# Shaping a minibinder for a Chryseobacterium four helix bundle protein

The binder covers a helical surface where nonpolar side chains lie among charged and polar ones. This surface belongs to a four helix bundle protein from Chryseobacterium, and the sequence shown may be one domain of it.

Target: MRDYKKYDTWKIAHELVKEIYTISENFPKSELFGLASQIRRAAVSIPTNIAEGCGRFTDKEFARFLDISIGSTNETEYLLLLSCDLGFTSKDKIADLNATLNLTRQKLIQLRKKLLNNN

Starting minibinder, 76 residues: SEEEENIAEEAGMNEEELEALEAELEAAIGKVLAKLAELGNDMDSTFEESMKAFRKHRKLQKRLARVRDRIAAKRQ

Structure prediction before any mutation:
Amino acid sequence: MRDYKKYDTWKIAHELVKEIYTISENFPKSELFGLASQIRRAAVSIPTNIAEGCGRFTDKEFARFLDISIGSTNETEYLLLLSCDLGFTSKDKIADLNATLNLTRQKLIQLRKKLLNNN
Amino acid sequence: SEEEENIAEEAGMNEEELEALEAELEAAIGKVLAKLAELGNDMDSTFEESMKAFRKHRKLQKRLARVRDRIAAKRQ
């Protein structure tokens, strides 16, 4: 059985989730069950689906969960953009988080390619 | 600390010096972003290499934000 904690993309995604919780604490309280909840859910989905995929028996099933994680990186990226446009966070914060998201996404794509046995 | 030294240095700069520093920081950020892109395509790169690059990127972004704020204050 795969250990999800050994994947670098999981480690990076886990750090990203902690940062998302930190920045969303500063969102307006009216957004507690709005944008703050939505961005946290999207961000948590990234490492959660890596962990879920590690419990699957085949590489194809694992890759399907990595697809979900990749999609969640895009959703998180959009919600960060929205948060900045609404004035809830700063440009330097989203630049920092986007660098982390892009790295996470690229490592997910590479792991997925490896699993599908064409490389 | 390095951050305290940087803040003190920035406080003593005129607008021309701040604009030169801004350009320098933008170039340094570009190099770190290129490194992060390289790490993302490197199957053998480690978590520690990634975290080192992230910490550098974060420091540069904080400094750039301060420098831009000082430039804006001088132009008012």

Every structure and outcome here is a computed prediction, not a laboratory measurement. Each variant makes substitutions in the current lead, the best binder so far, beginning with the starting design.

## Variant 1: F47Y, R58K

On binder helix 3, F47 rests against target K11, I12 and E15, with a backbone hydrogen bond to D8. Binder R58 forms salt bridges with target E19 and D96. What follows from two conservative substitutions?

Result: The modelled interface deteriorates, and the starting design stays. The binder has no reliable placement, so contacts cannot show which substitution is responsible.

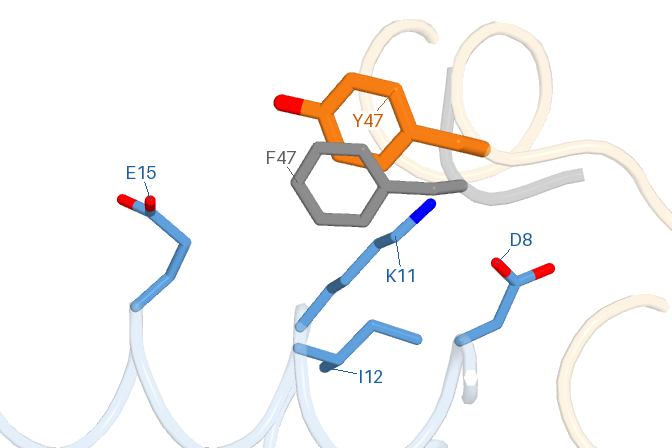
F47Y overlaid on the earlier pose, with the old side chain gray, the new one orange, and target D8, K11, I12 and E15 blue. In every panel, a dashed line is a polar contact in that particular model; the text counts only contacts that most of the models share.

## Variant 2: S45Y, F47Y, A65Q

Binder loop residue S45 hydrogen-bonds to target K107. On helix 3, F47 covers target K11, I12 and E15, and A65 meets target D92. How do larger side chains fare?

Result: This variant is less likely to bind, by the model, and is dropped. Its position is uncertain, though tyrosine may be too long to reproduce serine's hydrogen bond.

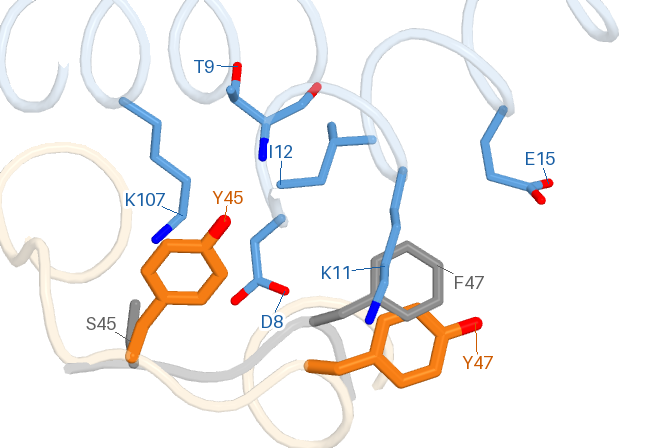
F47Y and S45Y overlaid on the earlier pose, near target D8, K11, I12, E15 and K107.

## Variant 3: L39I, F54L

L39, on binder helix 2, only grazes target L103 and K107. F54, on helix 3, lies against target I12, A99, T100 and L103. What does reshaping these nonpolar side chains do?

Result: The modelled interface improves greatly, and this becomes the current lead. I39 nestles against target L103 and makes a backbone hydrogen bond to K107. L54 keeps the old contacts except I12, and binder H57 now meets target A99. The smaller leucine may let the helices settle together better, but neither substitution is tested alone.

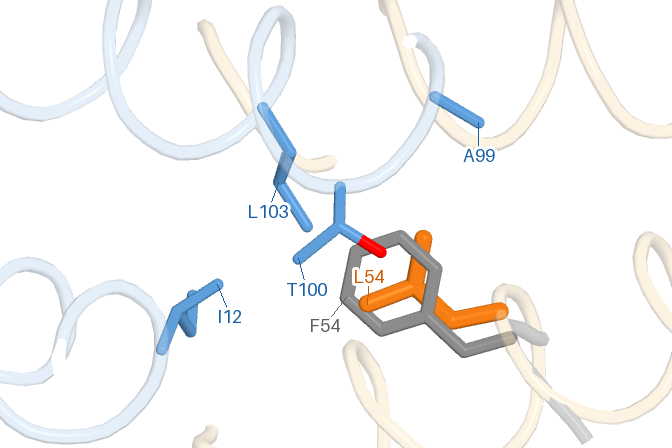
F54L beside target I12, A99, T100 and L103.

## Variant 4: M43Y, L54N

In the binder loop, M43 now brushes target Q110 and K114, while L54 sits on target A99, T100 and L103. How does a loop aromatic combine with a polar residue at 54?

Result: The pair is predicted to be very damaging and is discarded. Y43 gains contact with target Q110, L111 and K114, but N54 scarcely reaches T100 and L103, and binder I39 loses its hydrogen bond. An amide probably suits this largely nonpolar patch poorly.

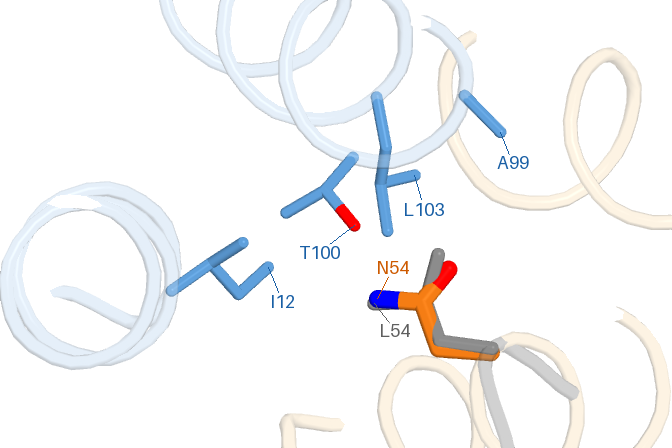
L54N beside target I12, A99, T100 and L103.

## Variant 5: L18S, M43P, F47Y

L18, on binder helix 2, has no lasting target contact, and M43 only skims target Q110 and K114. F47 leans on target K11, I12 and E15. Does changing all three matter?

Result: The substitutions are predicted to be tolerated, with no clear gain, so the current lead stays. S18 and P43 make no steady contact. Y47 keeps target K11, I12 and the backbone bond to D8, but leaves E15. Binder I39 loses its hydrogen bond and S50 its contact with target I12, apparently at little net cost.

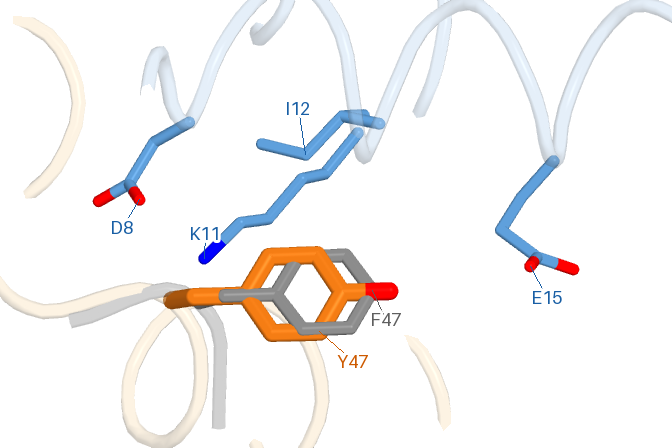
F47Y beside target D8, K11, I12 and E15.

## Variant 6: L36W, M43R

L36, on binder helix 2, lightly touches target A99, L103 and Q106, as M43 does target Q110 and K114. What happens with a bulky ring and a positive charge?

Result: By the model, binding becomes far less likely, and the variant is set aside. No dependable pose emerges. Tryptophan may crowd the helices, or arginine may repel target K114.

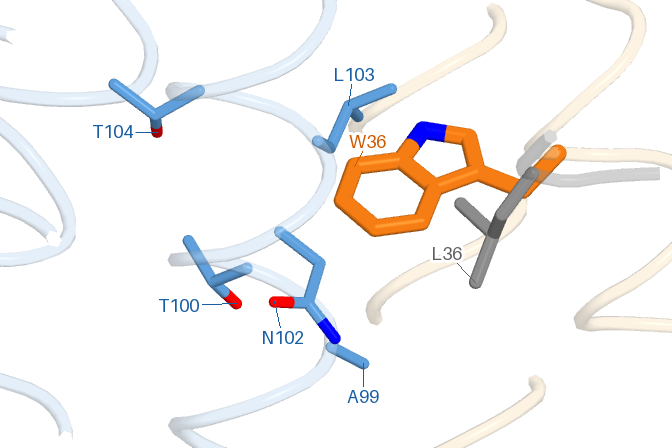
L36W overlaid on the earlier pose, near target A99, T100, N102, L103 and T104.

## Variant 7: F47A, Q61L, A65Y

Along binder helix 3, F47 contacts target K11, I12 and E15, Q61 meets target A95, and A65 meets target D92. What comes of moving aromatic bulk along the helix?

Result: The modelled interface deteriorates sharply, leaving the current lead in place. A47 keeps the backbone bond to target D8, Y65 hydrogen-bonds to the backbone of D92, and L61 only grazes D92. The binder shifts: G40 and N41 gain bonds to target N102, while I39 loses target L103 and K107, and N41 loses Q110. The new bonds apparently cannot repay the disrupted fit.

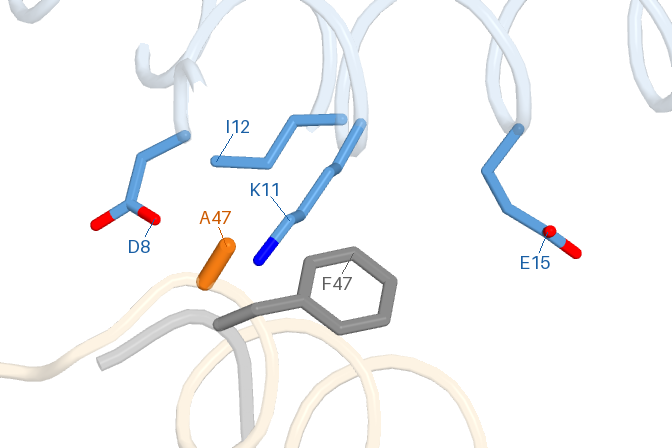
F47A beside target D8, K11, I12 and E15.

## Variant 8: L36F, S45G, S50N

Binder L36 brushes target A99, L103 and Q106, and S45 bonds to target K107. S50, on helix 3, rests on target I12. How do two enlargements and a loop glycine fare?

Result: They are predicted to be severely damaging and are not kept. The binder cannot be placed reliably. Glycine removes a hydroxyl and may loosen the loop, while the larger residues may lack room.

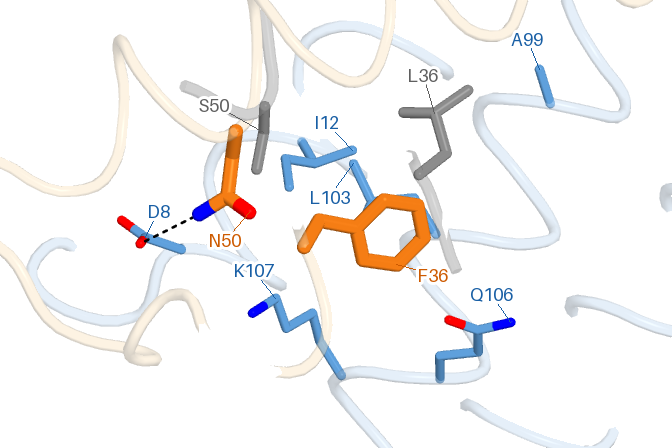
S50N and L36F near target D8, I12, A99, L103, Q106 and K107.

## Variant 9: S45E, R58T

Binder S45 hydrogen-bonds to target K107. R58 pairs with target E19 and D96, although it also lies near the target's positive K93. What does a more negative binder do?

Result: It is much less likely to bind, by the model, and the current lead stands. E45 hardly touches target D8 or K107, and T58 replaces the salt bridges with a hydrogen bond to D96. Binder H57 also bonds to D96, but F47 loses its bond to D8. Lost charge pairing is a plausible cause, perhaps with repulsion between E45 and target D8.

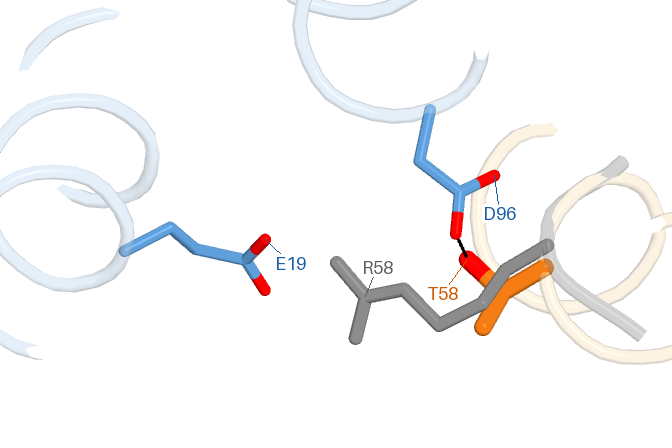
R58T beside target E19 and D96.

## Variant 10: L36F, I39Y, S50Y

Binder L36 skims target A99, L103 and Q106, I39 engages target L103 and K107, and S50 touches target I12. What if all three become aromatic?

Result: The modelled interface deteriorates greatly, so none is retained. With no trustworthy pose, crowding between the helices is only a guess.

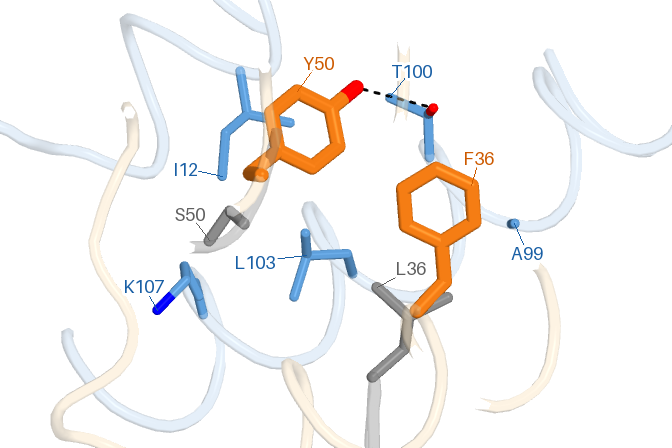
S50Y and L36F near target I12, A99, T100, L103 and K107.

## Variant 11: F47Y, H57N, A65G

On binder helix 3, F47 lies against target K11, I12 and E15, H57 against target A99, and A65 against target D92. What follows from adding a hydroxyl and trimming two side chains?

Result: The combination is predicted to be advantageous and becomes the current lead. Y47 holds target K11, I12 and the backbone bond to D8. N57 only brushes target A95, D96 and A99, G65 grazes D92, and binder S50 eases off target I12. These lighter contacts do not explain the gain. F47Y also appears in unchanged and poorer variants, so it cannot be credited alone.

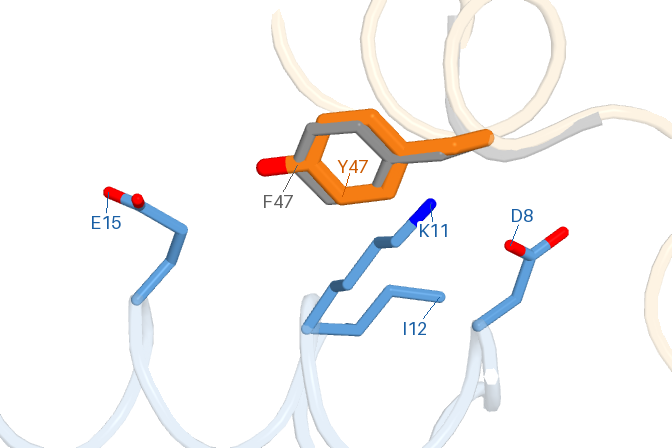
F47Y with target D8, K11, I12 and E15.

## Variant 12: G40F, Y47M, S50G

G40, on binder helix 2, lies just within reach of target L103, Q106, K107 and Q110. Y47 rests on target K11 and I12, and S50 grazes target I12, L103 and K107. How does redistributing their bulk turn out?

Result: Predicted binding becomes far less likely, and the variant is dropped. Its placement is unresolved. Phenylalanine may not fit where glycine sits, and methionine lacks the flat ring of Y47.

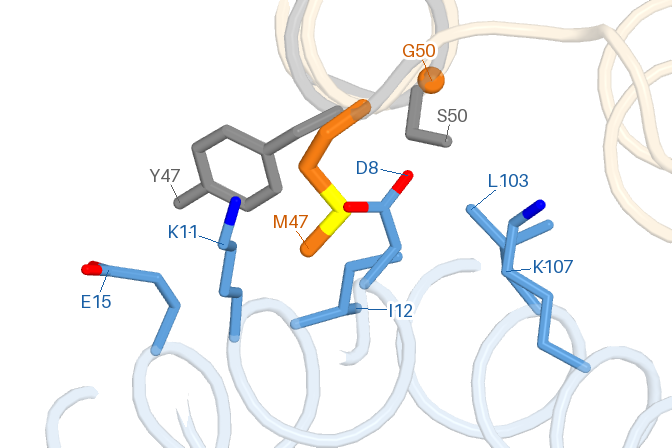
Y47M and S50G overlaid on the earlier pose, near target D8, K11, I12, L103 and K107.

## Variant 13: M43P, R58K

Binder M43 now rests on target Q110, and R58 bridges target E19 and D96. What do a loop proline and a different positive residue bring?

Result: Both are predicted to be tolerated together, about matching the current lead without replacing it. P43 has no steady contact and binder I39 loses its hydrogen bond, but K58 keeps the salt bridges. Lysine seems adequate here, so the decline in variant 1 may reflect its different background or accompanying substitution.

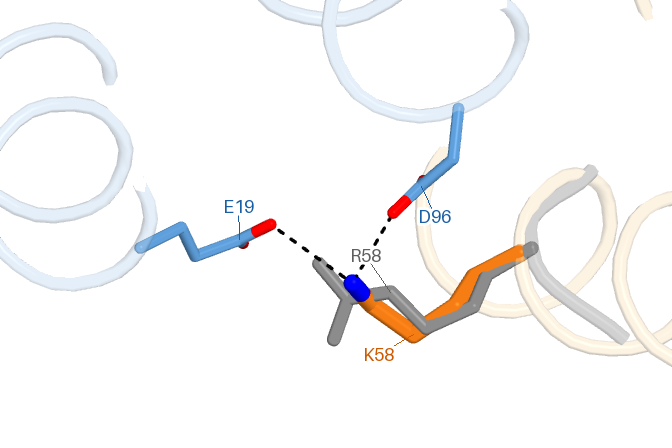
R58K beside target E19 and D96.

## Variant 14: D42Y, R58Q

Binder loop residue D42 only just reaches target K107, while R58 pairs with target E19 and D96. What happens when both lose their charge?

Result: The modelled interface deteriorates steeply, and the current lead remains. Y42 still only grazes target K107, and binder I39 loses its bond there. Q58 hydrogen-bonds to target D96 without salt bridges. As with R58T, this suggests that the acidic patch favors a positive partner, though neither variant isolates position 58.

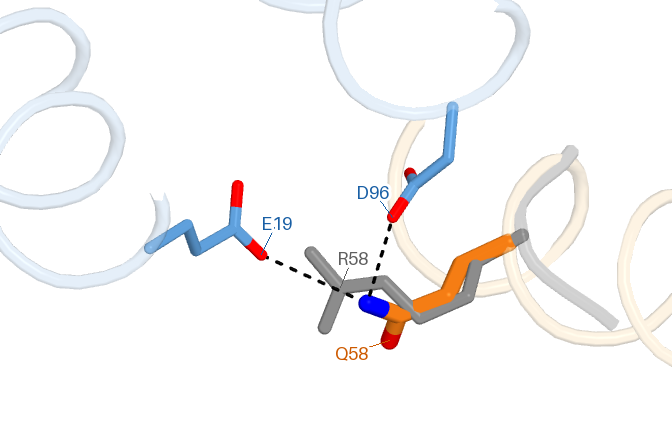
R58Q beside target E19 and D96.

## Variant 15: L36P, G40K, G65E

Binder L36 and G40 lightly touch the surface around target L103 and Q106, and G65 brushes target D92. How do a proline and two charges fare?

Result: The set is predicted to be highly damaging and is rejected. No reliable arrangement appears. Proline may disrupt helix 2, while K40 could repel target K107 and E65 could repel target D92.

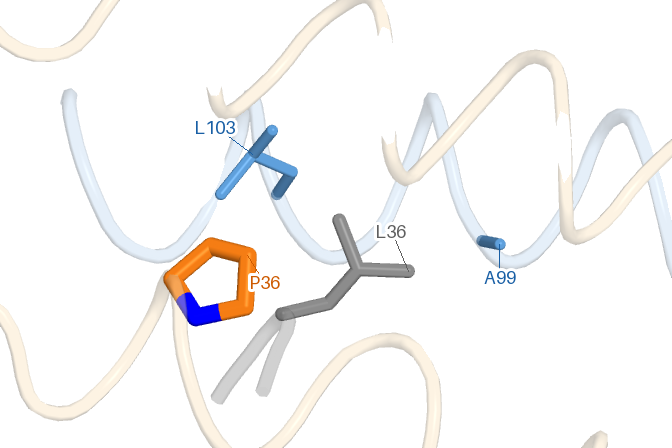
L36P overlaid on the earlier pose, near target A99 and L103.

## Variant 16: D42E, L54F, K62M

Binder D42 skims target K107, and K62, on helix 3, skims target D92. L54 sits against target A99, T100 and L103. What does restoring phenylalanine do alongside two peripheral substitutions?

Result: The variant is far less likely to bind, by the model, and is not kept. Its pose is uncertain. The outcome agrees with variant 3 in suggesting that leucine fits better at 54, although the other substitutions may contribute.

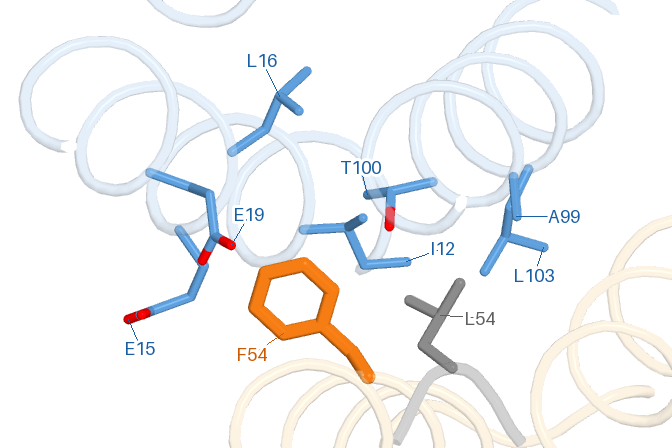
L54F among target I12, E15, L16, E19, A99, T100 and L103.

## The resulting design

Variant 11 is the best overall. It carries L39I, F47Y, F54L, H57N and A65G, and its confidently modelled interface is far better than that of the starting design.

Final binder: SEEEENIAEEAGMNEEELEALEAELEAAIGKVLAKLAEIGNDMDSTYEESMKALRKNRKLQKRLGRVRDRIAAKRQ

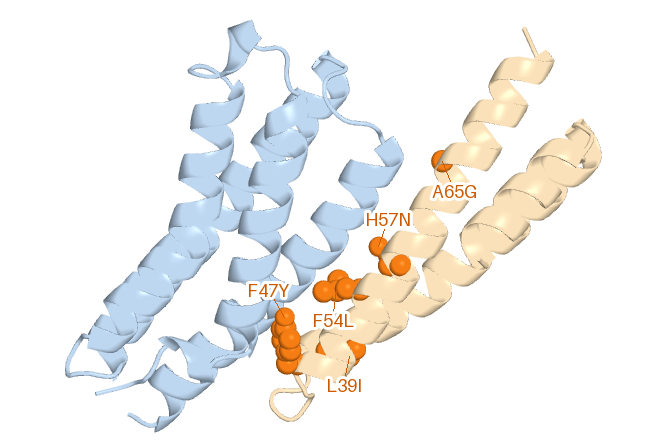
The whole final complex, with the target pale blue, the binder pale orange and side chains that differ from the start as orange spheres.

## What this target wants from a binder

The predictions favor medium-sized nonpolar side chains around target A99, T100 and L103, supplied by binder L54 and I39. They favor a positive residue at binder 58 facing target E19 and D96: arginine, or lysine in the improved background. At binder 47, they favor phenylalanine or tyrosine against target K11 and I12, with a backbone bond to D8.

Around these positions, binder S45 hydrogen-bonds to target K107, N41 bonds to target Q110, and Q61 rests on target A95. Binder M43 also meets Q110, but that contact appears dispensable.

The predictions disfavor variants with bulky residues at binder 36, 39, 40 or 50, proline at 36, asparagine or phenylalanine at 54, a neutral residue at 58, no ring at 47, or a replacement for S45. Because substitutions always come in groups, each preference is an inference.